# A helical minibinder against a DUF86 domain-containing protein

The target is a DUF86 domain-containing protein from a Planctomycetota bacterium, or possibly one domain of it: MNRALLAQKLAQIATCLEEMEPLLGTRLAEFRSTPGHFRLAERDVQLTVDSAVDVNNHLILEAGRQPPETYFDTFLALAQLGALSQALARKLARTTGLRNRIVHEYETVDLGVLHGALREFVRGYRQYIRAVRRRVGI

The starting binder has 70 residues: MKTKKEIYEELKEKVDKLEDEVQDLIGAYRKIGSPEGKEEVKRLKAVYSALEDISDELDLLIGEEEEKEQ

In silico complex, binder last:
Amino acid sequence: MNRALLAQKLAQIATCLEEMEPLLGTRLAEFRSTPGHFRLAERDVQLTVDSAVDVNNHLILEAGRQPPETYFDTFLALAQLGALSQALARKLARTTGLRNRIVHEYETVDLGVLHGALREFVRGYRQYIRAVRRRVGI
Amino acid sequence: MKTKKEIYEELKEKVDKLEDEVQDLIGAYRKIGSPEGKEEVKRLKAVYSALEDISDELDLLIGEEEEKEQ
């Protein structure tokens, strides 16, 4: 197990969550009219999910299992390993849909959906960081 | 009659909502930026951390009940 790499990835996620925290108190109208806000949120959502999947894949490989083909299923695999509760894993797996909209849509993602998702997203990934740190001992 | 898992899930939802409220207060005091506000942010961060500990314990209990269902 590469504990230093895992700690680095978790710190990267923590930084993304910290950058998004000031956005949680903004009104939708301000968020929509402020490109610095929604572009930051889009970048940090994508980076958070991608970094978490990197951590998931590392833990799955360390357990002697083959990583699943989809980002969604990597979170479910962590629940099977006991690293996440099933409820948390399903919640986090659904965030891959938000990430996919940001990455694969050729038009701007619905900013109302993005704005409305941020609070639960940030809380969920803070829970993720604590659960993984507890599992790994870091 | 509610199961243990349902009870824990309801408690966790309430704790998570309190976390959100404390986070909003922290944000408000940070905006002010006064020395008194900075001290209040410090105290509210301790409250937030305690709520996270409670949420983690409830998540553990939920997970234990999930294992019993399998």

The site is mostly helical and rich in arginine. In the starting complex, D16, D20 and D24 on the binder's first helix face target R119 and R123, while Y48, E52 and D56 on its second helix face target R126, R130 and R134. Farther along the second helix, D59 and E66 meet target loop residue S85 and its helical neighbors Q86 and A87.

All structures and effects on binding described here are computed, not measured, and may be mistaken. Each trial makes one change to the parent sequence, meaning the best design so far. Residues belong to the binder unless marked as the target's.

## The flanks of the site and the arginine face

Trial 1 makes the change E66Y, near the end of the second helix, and predicted binding is much weaker. The glutamate lies against target Q86 and hydrogen bonds to the backbone of target Q86 and A87. With tyrosine, the binder cannot be placed reliably, so there are no new contacts to show why the ring does poorly in this sequence.

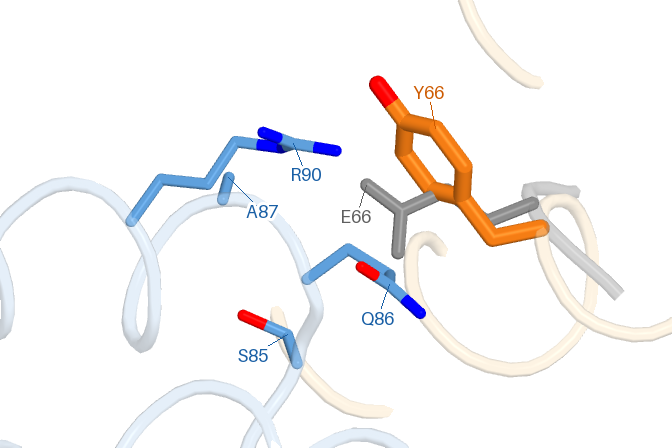
E66Y beside target S85, Q86, A87 and R90, with the old side chain gray, the new one orange and target residues blue. Dashes in these pictures mark polar contacts in a single prediction; the text goes by what most predictions agree on, which may be fewer bonds.

Trial 2, Q23N in the first helix, comes out behind in the prediction. The glutamine only grazes target E21 and L24. Asparagine keeps the amide on a shorter side chain and may fall out of reach of them, although the modelled complex is too uncertain to confirm this.

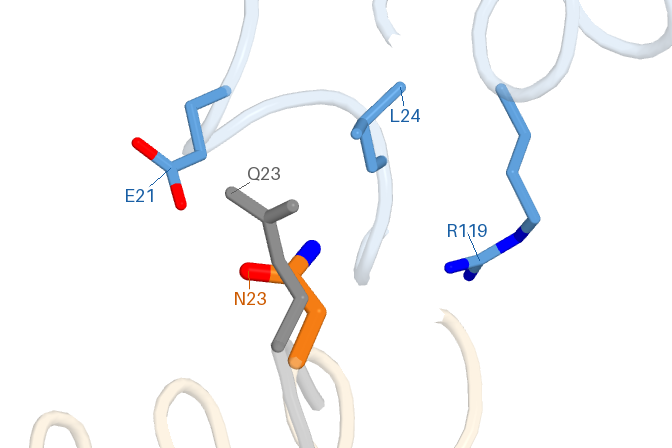
Q23N with target E21, L24 and R119.

In trial 3, D56I on the second helix is predicted to destabilize the complex. The aspartate rests against target R130 and forms salt bridges with target R130 and R134. Isoleucine has no charge to offer these arginines, which is a likely reason for the loss, though the variant has no dependable binding geometry to inspect.

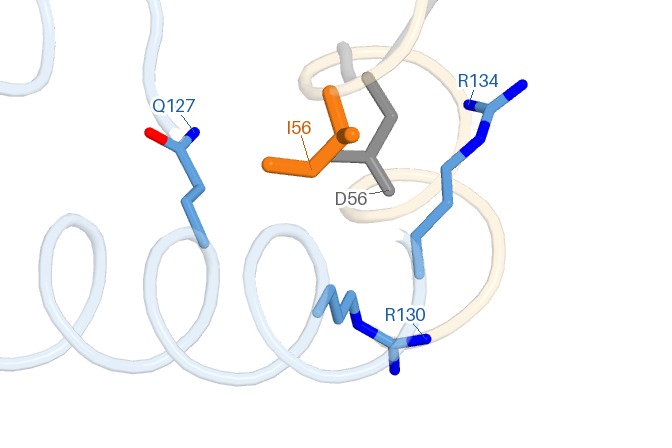
D56I with target Q127, R130 and R134.

Trial 4 introduces G63Q, also on the second helix, and computed binding goes up. Glycine makes only glancing contact with target S85, whereas glutamine has a side chain to lay against it. Elsewhere, D16 gains a hydrogen bond to target Q127, Q23 settles against target E21, and L60 against target R134. The benefit may come from this closer fit, and perhaps from glutamine's greater tendency to form a helix. G63Q joins the parent sequence.

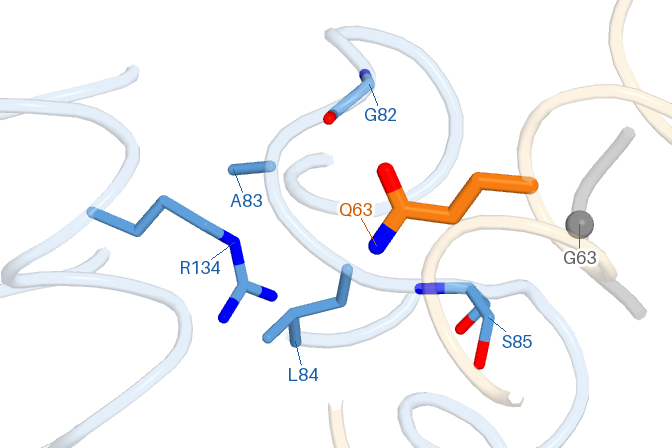
G63Q with target G82, A83, L84, S85 and R134.

## Around the rim of the interface

With I54V in trial 5, predicted binding stays about the same. Neither isoleucine nor the smaller valine keeps up any contact with the target from this second-helix position, so the missing methyl group appears to matter little. The parent sequence retains I54.

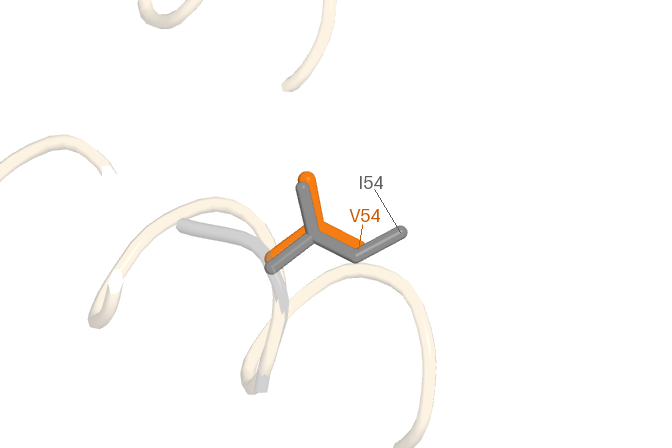
I54V, with no target residue near enough to draw.

Trial 6 places K12Q in the first helix, and the variant is expected to be a stronger binder. The lysine hydrogen bonds to target Q127 but also holds a positive charge near target K91. Neutral glutamine only brushes target Q127. Meanwhile, D16 gains a salt bridge to target K91, and E19 comes to lie against target R123.

Relief of charge repulsion plausibly outweighs the hydrogen bonds that disappear, including those from D16 to target Q127, Q23 to target E21 and Y48 to target R126. K12Q is carried forward with G63Q.

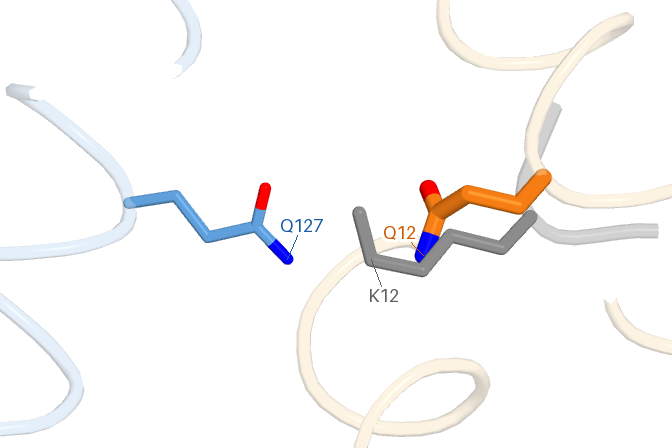
K12Q beside target Q127.

Trial 7 tests E66K, and computed binding goes down sharply. In the parent sequence, E66 sits against target S85 and Q86 and hydrogen bonds to the backbone of target Q86 and A87. Exposed backbone amides at the start of a helix generally disfavor a positive charge, and target R90 is also nearby. Repulsion is thus a reasonable guess, but the lysine variant yields no trustworthy arrangement against which to check it.

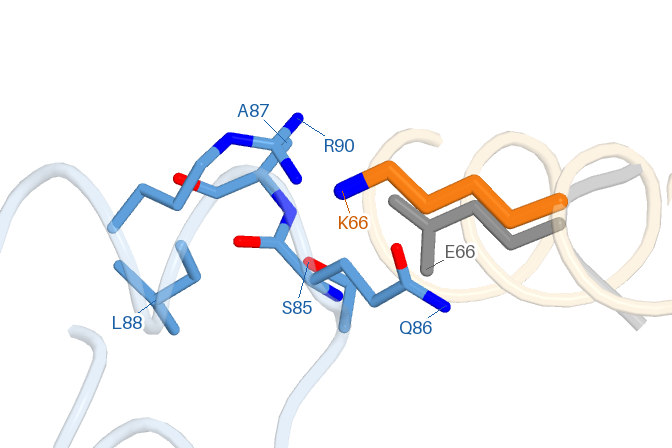
E66K laid onto the parent sequence's pose, with target S85, Q86, A87, L88 and R90.

K45M, in trial 8, comes out about level in the prediction. This second-helix position has no lasting contact with the target as either lysine or methionine. Removing a positive charge seems not to be enough in itself, even against so basic a site, and the change is not kept.

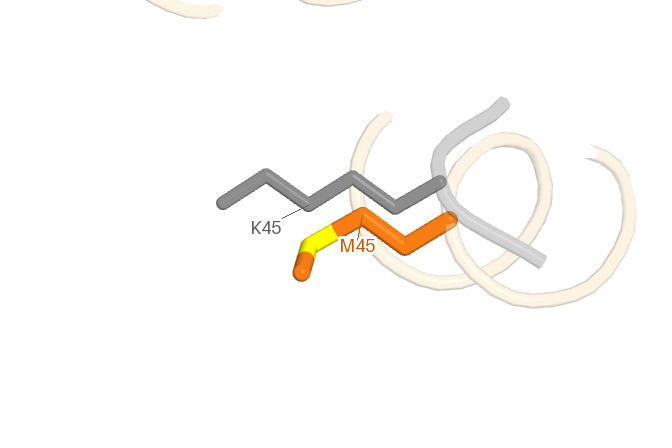
K45M, with no target residue within drawing distance.

## The acidic face of the binder

Trial 9 makes the change D59F and comes out far behind in the prediction. From the second helix, the aspartate hydrogen bonds to target S85. Phenylalanine cannot replace that bond, and its bulky ring may crowd the target's loop. The variant has no well-defined position on the target, so the two explanations cannot be separated.

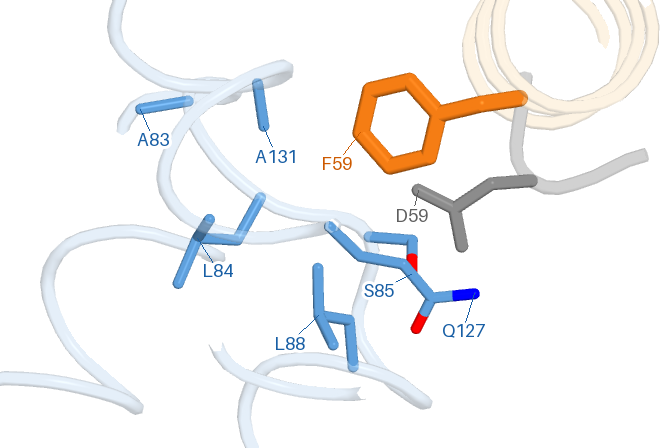
D59F with target A83, L84, S85, L88, Q127 and A131.

In trial 10, E52D is expected to give a much weaker binder. Glutamate reaches from the second helix to form salt bridges with target R126 and R130, and it lies along the latter. Aspartate has the same charge but is one methylene shorter, and it scarcely reaches either arginine.

D53 picks up a salt bridge to target R130, and the hydrogen bonds from Q23 to target E21 and Y48 to target R126 return, while E19 loses its packing against target R123. The new contacts evidently do not compensate, which suggests that reach matters at position 52.

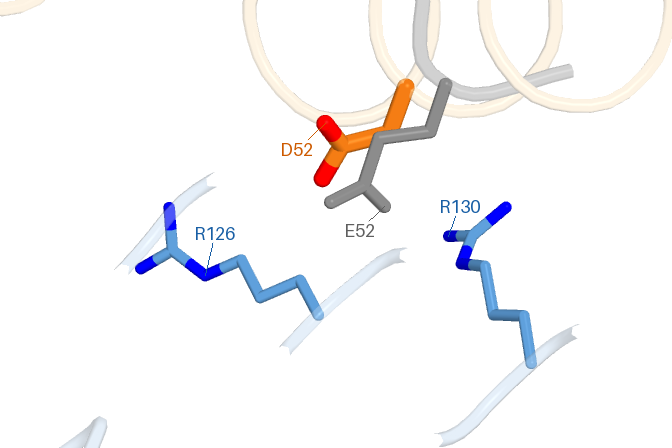
E52D with target R126 and R130.

Trial 11 applies the same shortening on the first helix, E19D, and predicted binding is far weaker. The glutamate leans against target R123, while the aspartate forms a salt bridge with it. Further salt bridges appear from K45 to target E21 and from D53 to target R130, although E52 no longer lies against that arginine. These mostly favorable-looking contacts do not explain so large a loss.

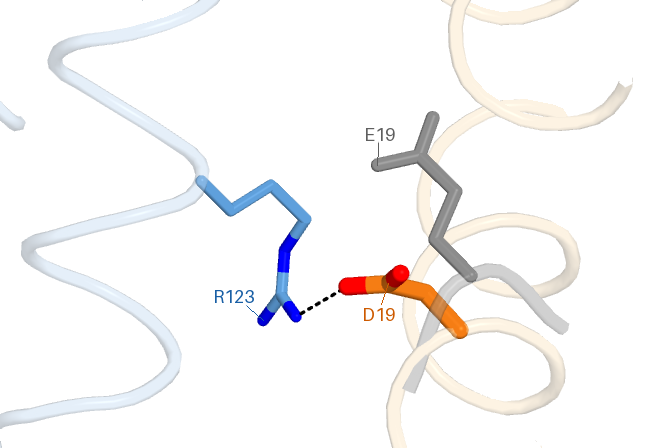
E19D beside target R123.

## The end of the second helix and the target's loop

After E66A in trial 12, computed binding is essentially unchanged. Alanine gives up the glutamate's contacts with target S85, Q86 and A87, and the binder shifts. Q63 moves its hydrogen bond from the backbone of target G82 to that of target Q86, and D59 gains one to target Q127. K5 moves away from the like charge of target R90, while D16 loses its salt bridge to target K91.

The gains may offset the losses, implying that the glutamate's hydrogen bonds are replaceable here and that their loss alone does not account for E66K. The parent sequence stays as it is.

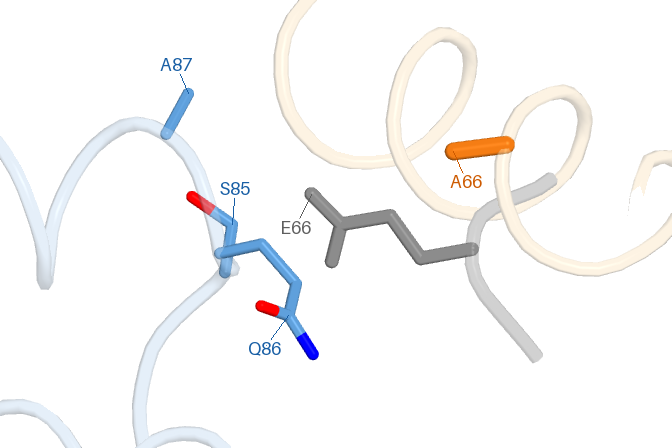
E66A with target S85, Q86 and A87.

Trial 13, L60I, is predicted neither to stabilize nor to destabilize the complex appreciably. Isoleucine fits against target R134, which leucine only skims in this parent sequence. Q63 gains contact with target L84 and Q23 a hydrogen bond to target E21, but the bonds from Q63 and E66 to the backbone of target G82 and A87, respectively, are lost. The exchange looks even, and L60 remains.

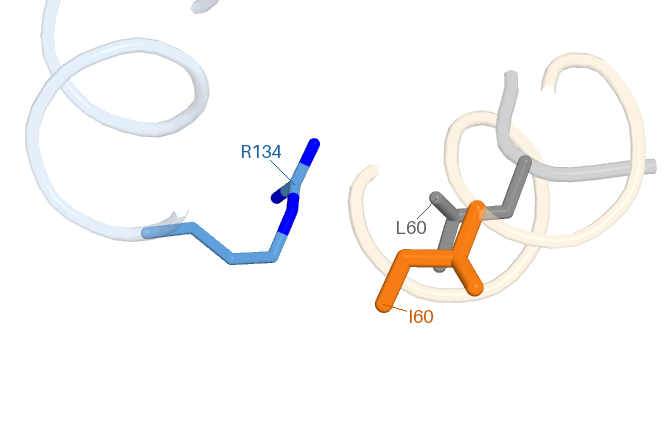
L60I beside target R134.

Trial 14 makes the change E66Y in the current parent sequence, and computed binding goes up greatly. The tyrosine rests against target Q86 without the glutamate's backbone hydrogen bonds. The surrounding contacts rearrange as they do with alanine: Q63 switches to the backbone of target Q86, D59 bonds to target Q127, K5 leaves target R90, and D16 releases target K91. Since alanine brings no net gain, the ring's packing probably supplies the advantage.

The same change comes out far behind in trial 1, where G63Q and K12Q are absent. Q63, about a helical turn away, may take over hydrogen bonding to the target's backbone and free position 66 for packing. No trial separates its role from that of Q12, however. E66Y enters the parent sequence.

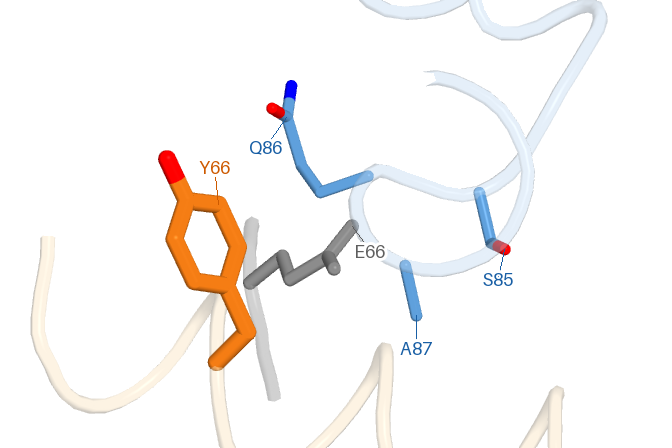
E66Y with target S85, Q86 and A87.

## The middle of the arginine face

Trial 15 reverses a charge with E52R, which is predicted to destabilize the complex severely. The glutamate's salt bridges to target R126 and R130 are no longer possible, and an arginine would presumably repel both residues. No reliable bound structure emerges for the variant.

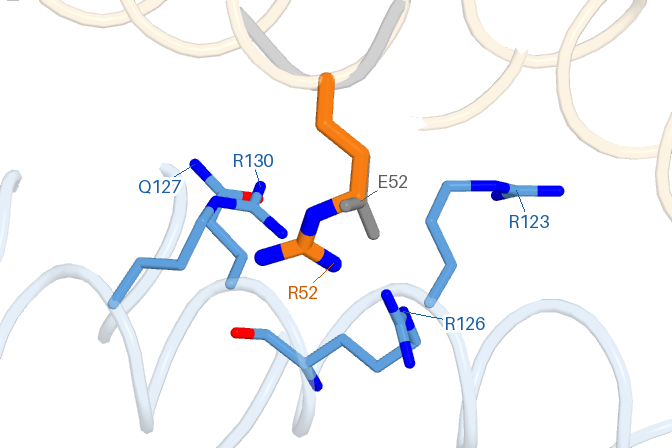
E52R laid onto the parent sequence's pose, with target R123, R126, Q127 and R130.

In trial 16, E52L comes out far behind in the prediction. Leucine might in principle imitate the glutamate's packing against target R130, but it cannot form the salt bridges, and the binder's placement is left uncertain. Taken with E52D and E52R, this suggests that position 52 needs both a negative charge and the length to deliver it.

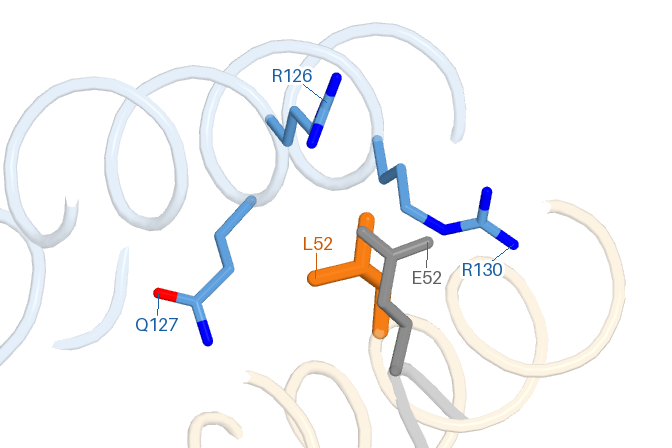
E52L with target R126, Q127 and R130.

## The interface as a whole

The best design carries K12Q, G63Q and E66Y. Its interface is modelled with confidence, and it is expected to be a much stronger binder than the starting design.

Its sequence is: MKTKKEIYEELQEKVDKLEDEVQDLIGAYRKIGSPEGKEEVKRLKAVYSALEDISDELDLLIQEEYEKEQ

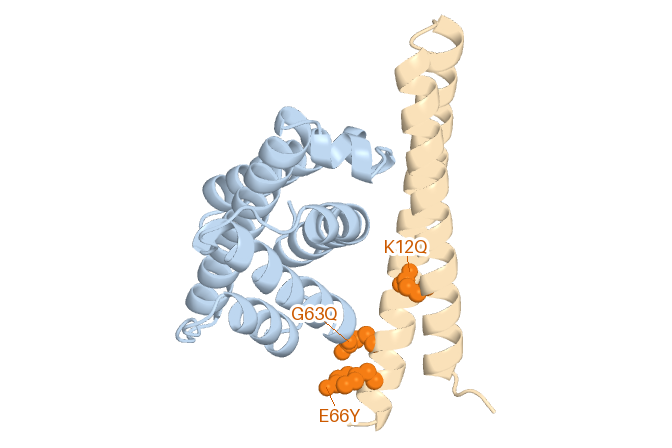
The whole final complex, with the target pale blue, the binder pale orange and side chains that differ from the start as orange spheres.

The predictions favor an acidic face matched to the target's arginines. D16, E19 and D20 pair with target R123, D24 with target R119, E52 with target R126 and R130, and D56 with target R130 and R134. Y48 adds packing against target R126, and Q23 against target L24. Among the side chains tried, the longer ones do best at E19 and Q23, as do glutamate at 52 and aspartate at 56. Position 12, near target K91, does better with neutral glutamine than with lysine.

Around target S85 and Q86, the predictions favor hydrogen bonding and close packing: a small polar aspartate at 59, glutamine at 63 and, with Q63 and Q12 in place, tyrosine at 66. They disfavor positive charge at 52 or 66, hydrophobic replacements for the acids at 52, 56 and 59, and shortening the glutamates at 19 and 52, even though that preserves their charge.